# Tuning a minibinder against 4a-hydroxytetrahydrobiopterin dehydratase

The target is 4a-hydroxytetrahydrobiopterin dehydratase from Candidatus Nanohaloarchaea, or possibly one domain of it: MPHLSEKNCKIVDEPGEVLQANDISHYMAQLHKSWSSQEEKVLEREFNFPNHEKAVEFVNRVSDLASSQEKYPEVRLSYASVNVRIGSSEVEGLHENDFILAAKIDRKSN

The starting design is a 65-residue minibinder: SRRPRFRLYLRERHDGRDYDLEVILSSPNRAEVNGEEFPAPPAPFSGRLYAGVHELFLEYLARRR

Backbone model:
Amino acid sequence: MPHLSEKNCKIVDEPGEVLQANDISHYMAQLHKSWSSQEEKVLEREFNFPNHEKAVEFVNRVSDLASSQEKYPEVRLSYASVNVRIGSSEVEGLHENDFILAAKIDRKSN
Amino acid sequence: SRRPRFRLYLRERHDGRDYDLEVILSSPNRAEVNGEEFPAPPAPFSGRLYAGVHELFLEYLARRR
Repeated sequence: MPHLSEKNCKIVDEPGEVLQANDISHYMAQLHKSWSSQEEKVLEREFNFPNHEKAVEFVNRVSDLASSQEKYPEVRLSYASVNVRIGSSEVEGLHENDFILAAKIDRKSN
Repeated sequence: SRRPRFRLYLRERHDGRDYDLEVILSSPNRAEVNGEEFPAPPAPFSGRLYAGVHELFLEYLARRR
């Protein structure tokens, strides 16, 4: 079975099925421990870097990744920290795409 | 439409002042900075998103002079 980071986000043409709590738990186990599930609707993680330049490099990598997956997080850059929030506004909850993007971002954070 | 929308929140310092910015980038060439429309920086973004956002910020400031 492929890891989440090896999958690709799928285009959601219709409202997708909202993930249930046990599915969320299984997907969360595949992510970095710093990810949190905000009200089962938003994934959020803060990334800390040694300096502004490293934080900017990360933002650029997240942007390139998001473009390749056609799924875009909300990104907050605060000098040397980056907060990433991932959600799916087309559903009332979390979608597999949210976890796929988070797992790929984890791989870009090193 | 299927045009991607990238949303970035950042704080920029200029002339000793801090500015809180919400930047929304939409293809092909549309940007918003704090709800104000601008032409987007030229593509591609590959490794250059922040530099493009910084140029938008400078243009945003120029309109307020």

The target site combines a helical face (H52, V56, V59, N60, S63, D64, S67), a strand (E74 to S78) and the loop residues Y72, P73 and Y79. Initially, binder R7 and Y9 pair with that strand, while binder G47, L49 and Y50 meet the helix. All structures and binding outcomes here are computed predictions, and none comes from an assay.

Each round mutates the parent sequence, meaning the best binder so far, and is judged against it.

## Round 1

What does R48→N/Y50→F do to the starting design?

Predicted binding is weaker. Loop position 48 still grazes target N60. In the binder's helix, F50 keeps tyrosine's contacts with target V56, L77 and N60. A charge and a hydroxyl are gone, but the contacts do not explain the decline.

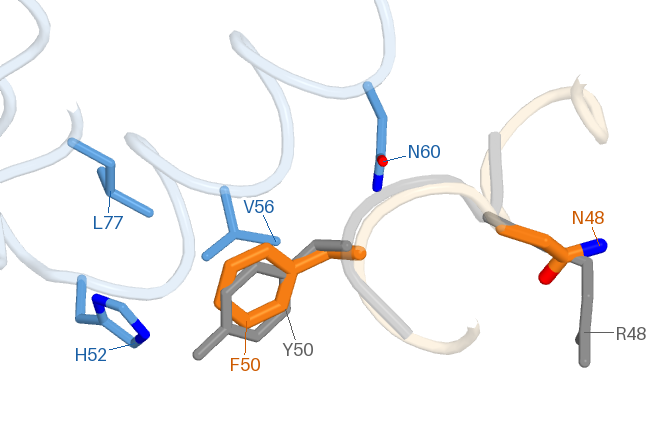
Y50→F and R48→N near target H52, V56, N60 and L77, with old side chains gray, new ones orange and target residues blue. Throughout, dashed lines are the polar contacts of just the one model drawn; the discussion ignores those that don't recur across predictions.

## Round 2

How does F6→M/D18→E/F57→M fare?

It is favored by the calculation and becomes the parent sequence. In the first strand, M6 keeps target Y72 and V75 but releases S63 and P73. In the second, E18 hydrogen-bonds to target Y79, plausibly because glutamate reaches farther than aspartate. Helix position 57 stays off the interface. Backbone hydrogen bonds also appear from binder R11 to target L77 and from binder S46 to target D64. No mutation can be credited alone.

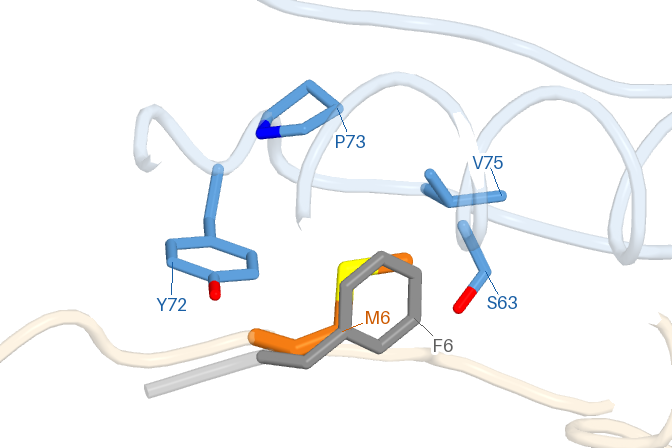
F6→M beside target S63, Y72, P73 and V75.

## Round 3

What follows from R5→E/Y9→R in the first strand?

Predicted binding is much weaker. Position 5 still only brushes target Y72. R9 preserves the backbone pairing but loses tyrosine's hydrogen bond and packing with target E74. It also puts a positive charge near target R76, so repulsion probably contributes.

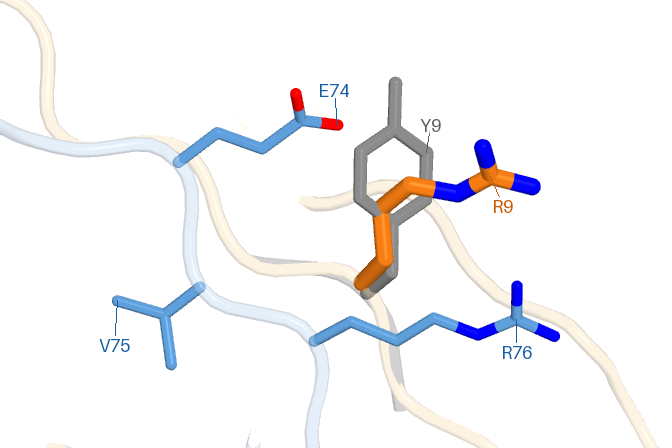
Y9→R beside target E74, V75 and R76.

## Round 4

What is the effect of M6→K/R11→M/L49→I?

The calculation strongly disfavors it and cannot place the binder reliably. In the parent sequence, M6 lies against target Y72 and V75, R11 against S78 and Y79, and L49 against S63. Lysine may suit its greasy surroundings poorly, but the cause cannot be isolated.

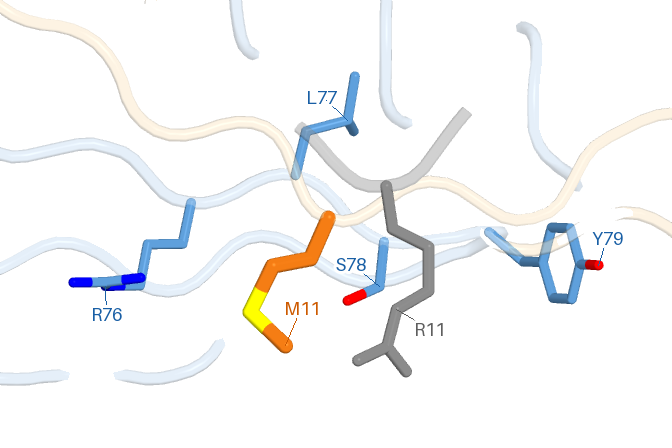
R11→M with target R76, L77, S78 and Y79.

## Round 5

Where does R5→S/S27→D lead?

This design is expected to be a stronger binder, and both mutations carry forward. Like arginine, S5 only skims target Y72, and loop position 27 remains off the interface. The binder becomes less positive, though no contact accounts for the gain.

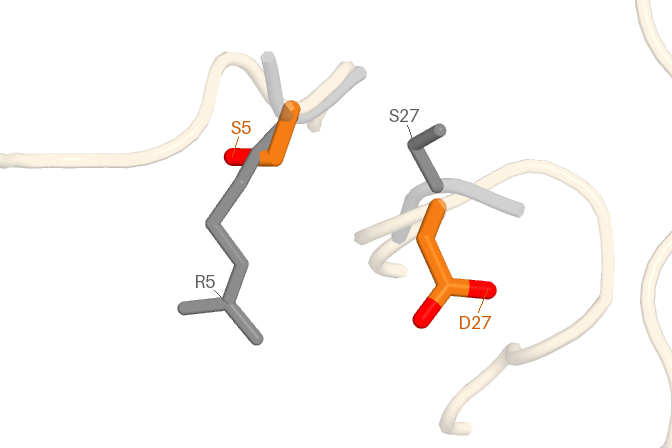
R5→S and S27→D, with no target residue near enough to show.

## Round 6

How does L8→V/R48→Q compare?

Predicted binding is weaker. L8 lightly touches target V59 and V75 from the first strand, while the shorter valine reaches only V75, perhaps leaving a gap. Position 48 still grazes target N60. Binder S46 also loses its bond to target D64.

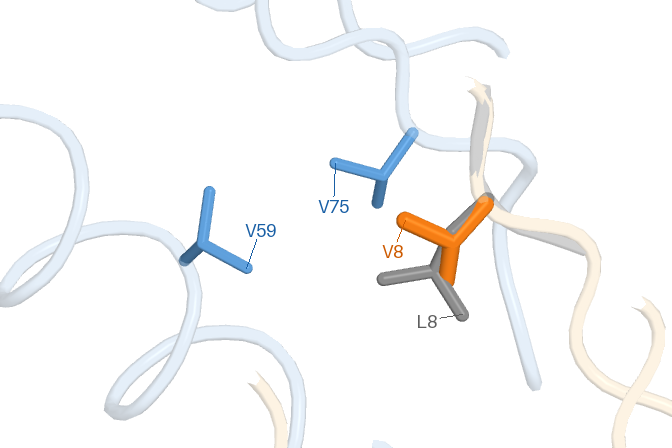
L8→V near target V59 and V75.

## Round 7

What happens with R2→G/R13→H/G47→A?

It is strongly disfavored by the calculation, and its placement is uncertain. R2 had no lasting target contact, but R13 hydrogen-bonded to target Y79, and the G47 backbone to target N60 and D64. Alanine could crowd that close loop approach, although G47→A is never tested alone.

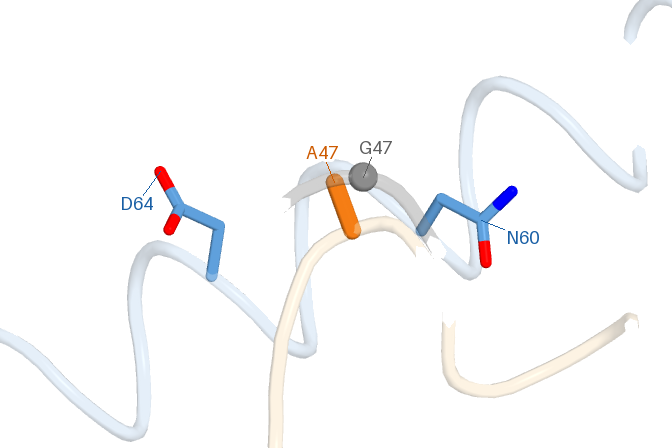
G47→A beside target N60 and D64.

## Round 8

What does S5→L/L8→V/E18→F bring?

Predicted binding is far weaker. L5 settles against target Y72, but V8 again falls short of target V59. F18 cannot offer glutamate's hydrogen bond to target Y79, and binder R11 and R13 lose contacts there too. The losses appear to outweigh the added packing.

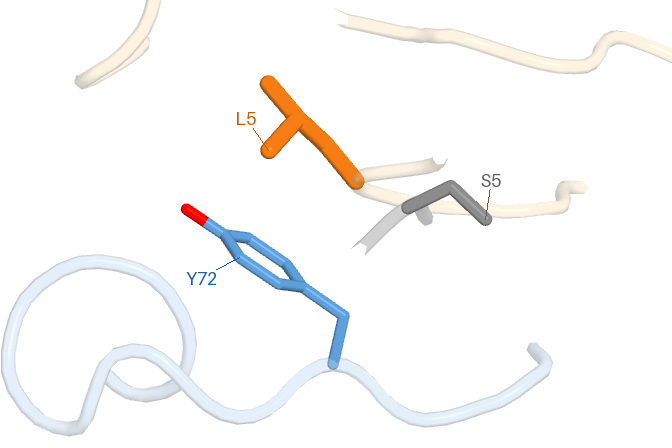
S5→L beside target Y72.

## Round 9

How does the calculation treat E18→L/A43→L?

It strongly disfavors the pair. In the loop, L43 reaches target Y72 where alanine only brushed S67, and binder P44 now meets S67. However, L18, R11 and R13 all lack contact with target Y79, suggesting that glutamate helps organize this cluster.

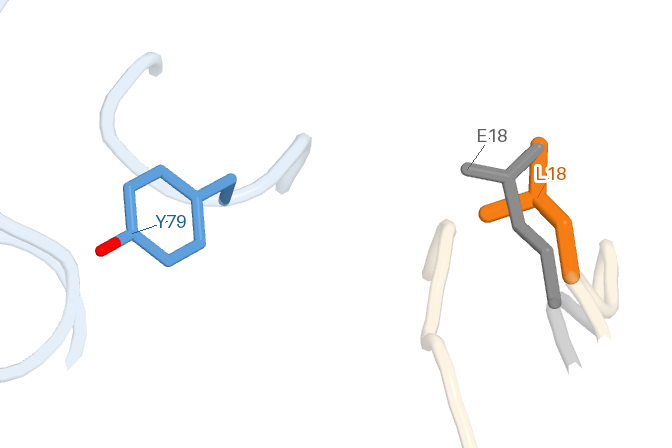
E18→L with target Y79.

## Round 10

What comes of E12→M/L49→F?

The design is expected to be a much weaker binder. F49 adds target V59 to leucine's contacts, while M12 loses glutamate's light touch on target H52 and L77. Binder L10 and R11 also separate from target L77, so either mutation may disturb the end of the strand pairing.

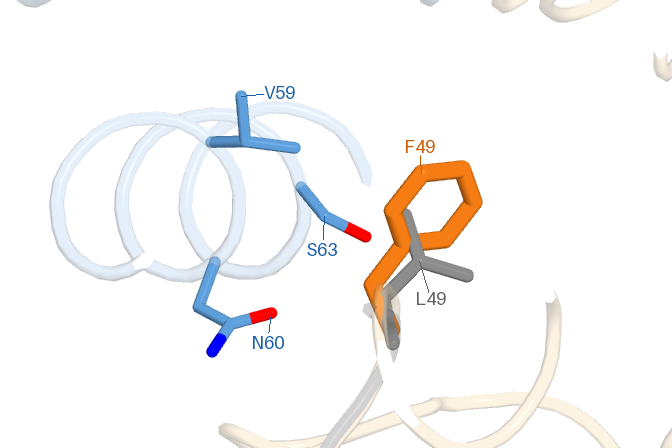
L49→F beside target V59, N60 and S63.

## Round 11

What does R13→K/E18→K/Y50→H change?

Predicted binding is much weaker. Neither lysine holds target Y79, so positive charge alone seems insufficient there. Y50 now hydrogen-bonds to target H52 in the parent sequence. The smaller H50 keeps target V56 and N60 but loses H52 and L77.

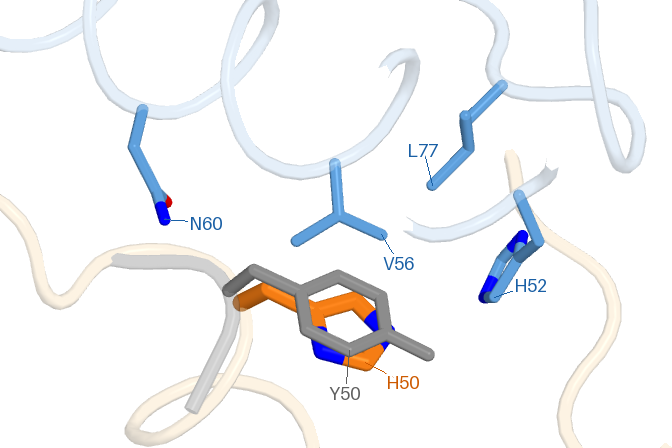
Y50→H among target H52, V56, N60 and L77.

## Round 12

How does R11→W/F45→Y turn out?

It is disfavored by the calculation. In the loop, Y45 adds target S67 to phenylalanine's contact with S63. W11 retains target L77 and Y79 but loses S78, and binder R13 and E18 stop hydrogen-bonding to Y79. The bulky ring may displace those partners.

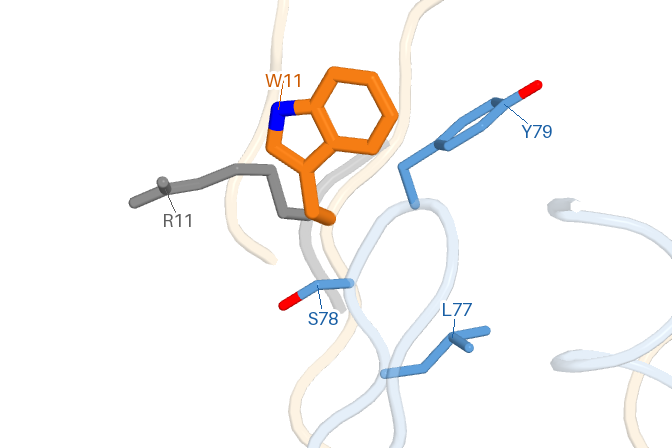
R11→W beside target L77, S78 and Y79.

## Round 13

What results from M6→L/R7→K/R11→L?

Predicted binding is far weaker. L6 trades target S63 for P73, and K7 keeps its backbone bond but loses arginine's contact with target E74. L11 loses the bond to target L77 and contact with S78 and Y79. Binder R13 and E18 lose their Y79 bonds too, suggesting that this end of the interface loosens.

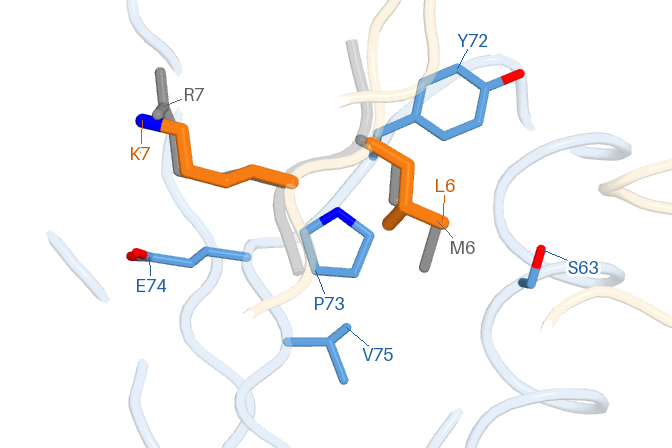
M6→L and R7→K near target S63, Y72, P73, E74 and V75.

## Round 14

What is predicted for Y9→I/R13→F/L49→S?

The calculation strongly disfavors it and finds no trustworthy arrangement. The mutations remove the ring lying across target E74 and R76, a hydrogen-bond donor to target Y79, and the leucine against target S63. Any of these could matter.

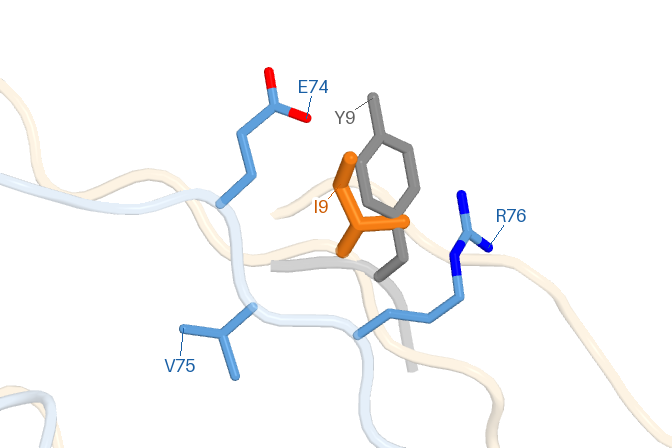
Y9→I with target E74, V75 and R76.

## Round 15

How does R2→F/R13→T/S46→A perform?

It is expected to be a weaker binder. Position 2 stays off the interface, and A46 keeps the bond to target D64, which uses the binder's backbone. T13, probably too short, misses target Y79, and binder R11 and E18 lose contacts there as well.

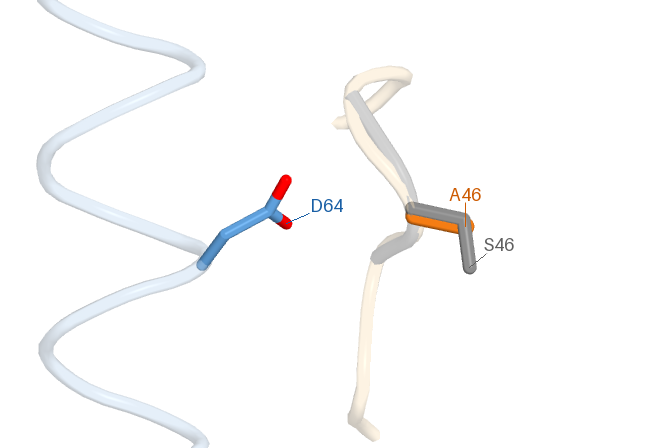
S46→A beside target D64.

## Round 16

What about R13→Y/S46→A?

Predicted binding is much weaker. Despite its size and hydroxyl, Y13 does not take over arginine's hold on target Y79. This time A46 only grazes target D64, and binder R7 slips from target E74, hinting at a wider shift.

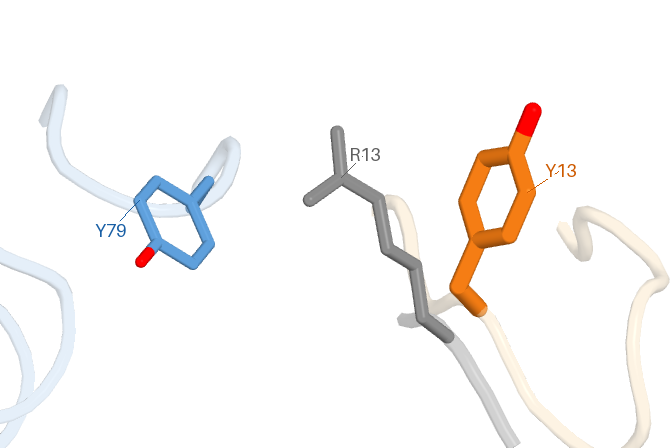
R13→Y with target Y79.

## Round 17

What does F45→R/R48→E/Y50→S do?

It is strongly disfavored by the calculation, with no dependable binding geometry. F45 rested against target S63, R48 grazed N60, and Y50 spanned H52, V56 and L77. Removing both rings plausibly strips away packing, but the charge reversal may also contribute.

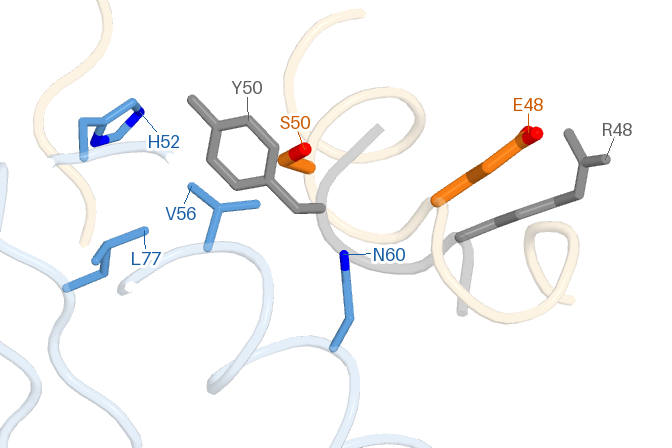
Y50→S and R48→E with target H52, V56, N60 and L77.

## Round 18

Where does R13→V/S46→Y leave the design?

Predicted binding is weaker. Y46 preserves the backbone bond to target D64. The short, nonpolar V13 loses target Y79, as do binder R11 and E18, which makes position 13 the likelier cause.

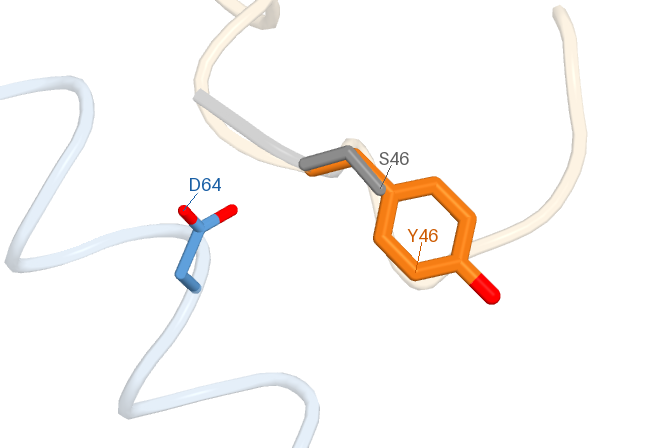
S46→Y beside target D64.

## Round 19

What is the outcome of L25→I/S26→F/P28→D?

It is favored by the calculation and becomes the parent sequence. These second-strand and loop positions make no persistent target contact before or after, and binder E18 even loses some packing against target Y79. Isoleucine and phenylalanine suit strands and might steady the fold, but the contacts leave the gain unexplained.

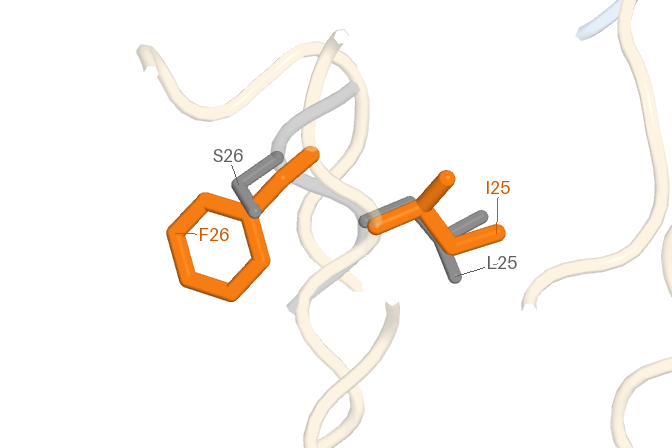
L25→I and S26→F, with no target residue within drawing range.

## The resulting design

The best design overall combines the mutations of rounds 2, 5 and 19: SRRPSMRLYLRERHDGREYDLEVIIFDDNRAEVNGEEFPAPPAPFSGRLYAGVHELMLEYLARRR

Its predicted binding is much stronger than the starting design's, and its interface is modelled with confidence.

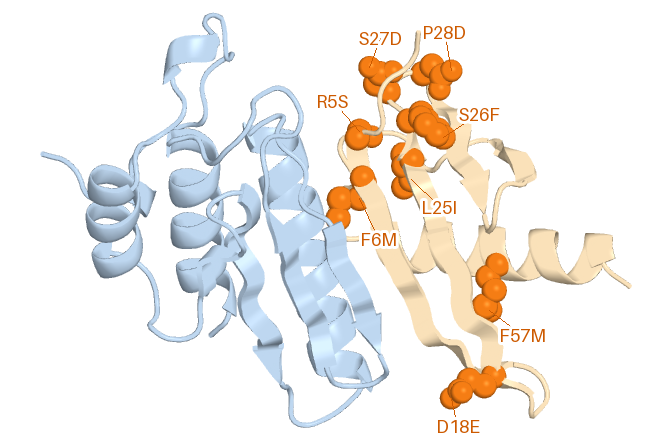
The final complex, with the target pale blue, the binder pale orange and side chains changed from the start as orange spheres.

## What this target wants

The predictions favor a binder strand whose backbone pairs with target V75 and L77 through positions 7, 9 and 11. Along it, they favor nonpolar M6, L8 and L10 against target Y72, V75 and L77, and aromatic Y9 across target E74 and R76. Long, charged R11, R13 and E18 gather around target Y79. Every variant replacing one of these is disfavored, though always alongside other mutations.

At the target helix, the predictions favor backbone hydrogen bonds from binder positions 46, 47, 49 and 50 to D64 or N60. They also favor keeping glycine at 47, F45 and L49 against target S63, and a tyrosine at 50 that reaches target H52, V56 and L77.

The calculations argue against positive charge beside target R76, smaller side chains at binder positions 8 and 50, and extra hydrophobic contact that costs the strand pairing or the cluster around target Y79.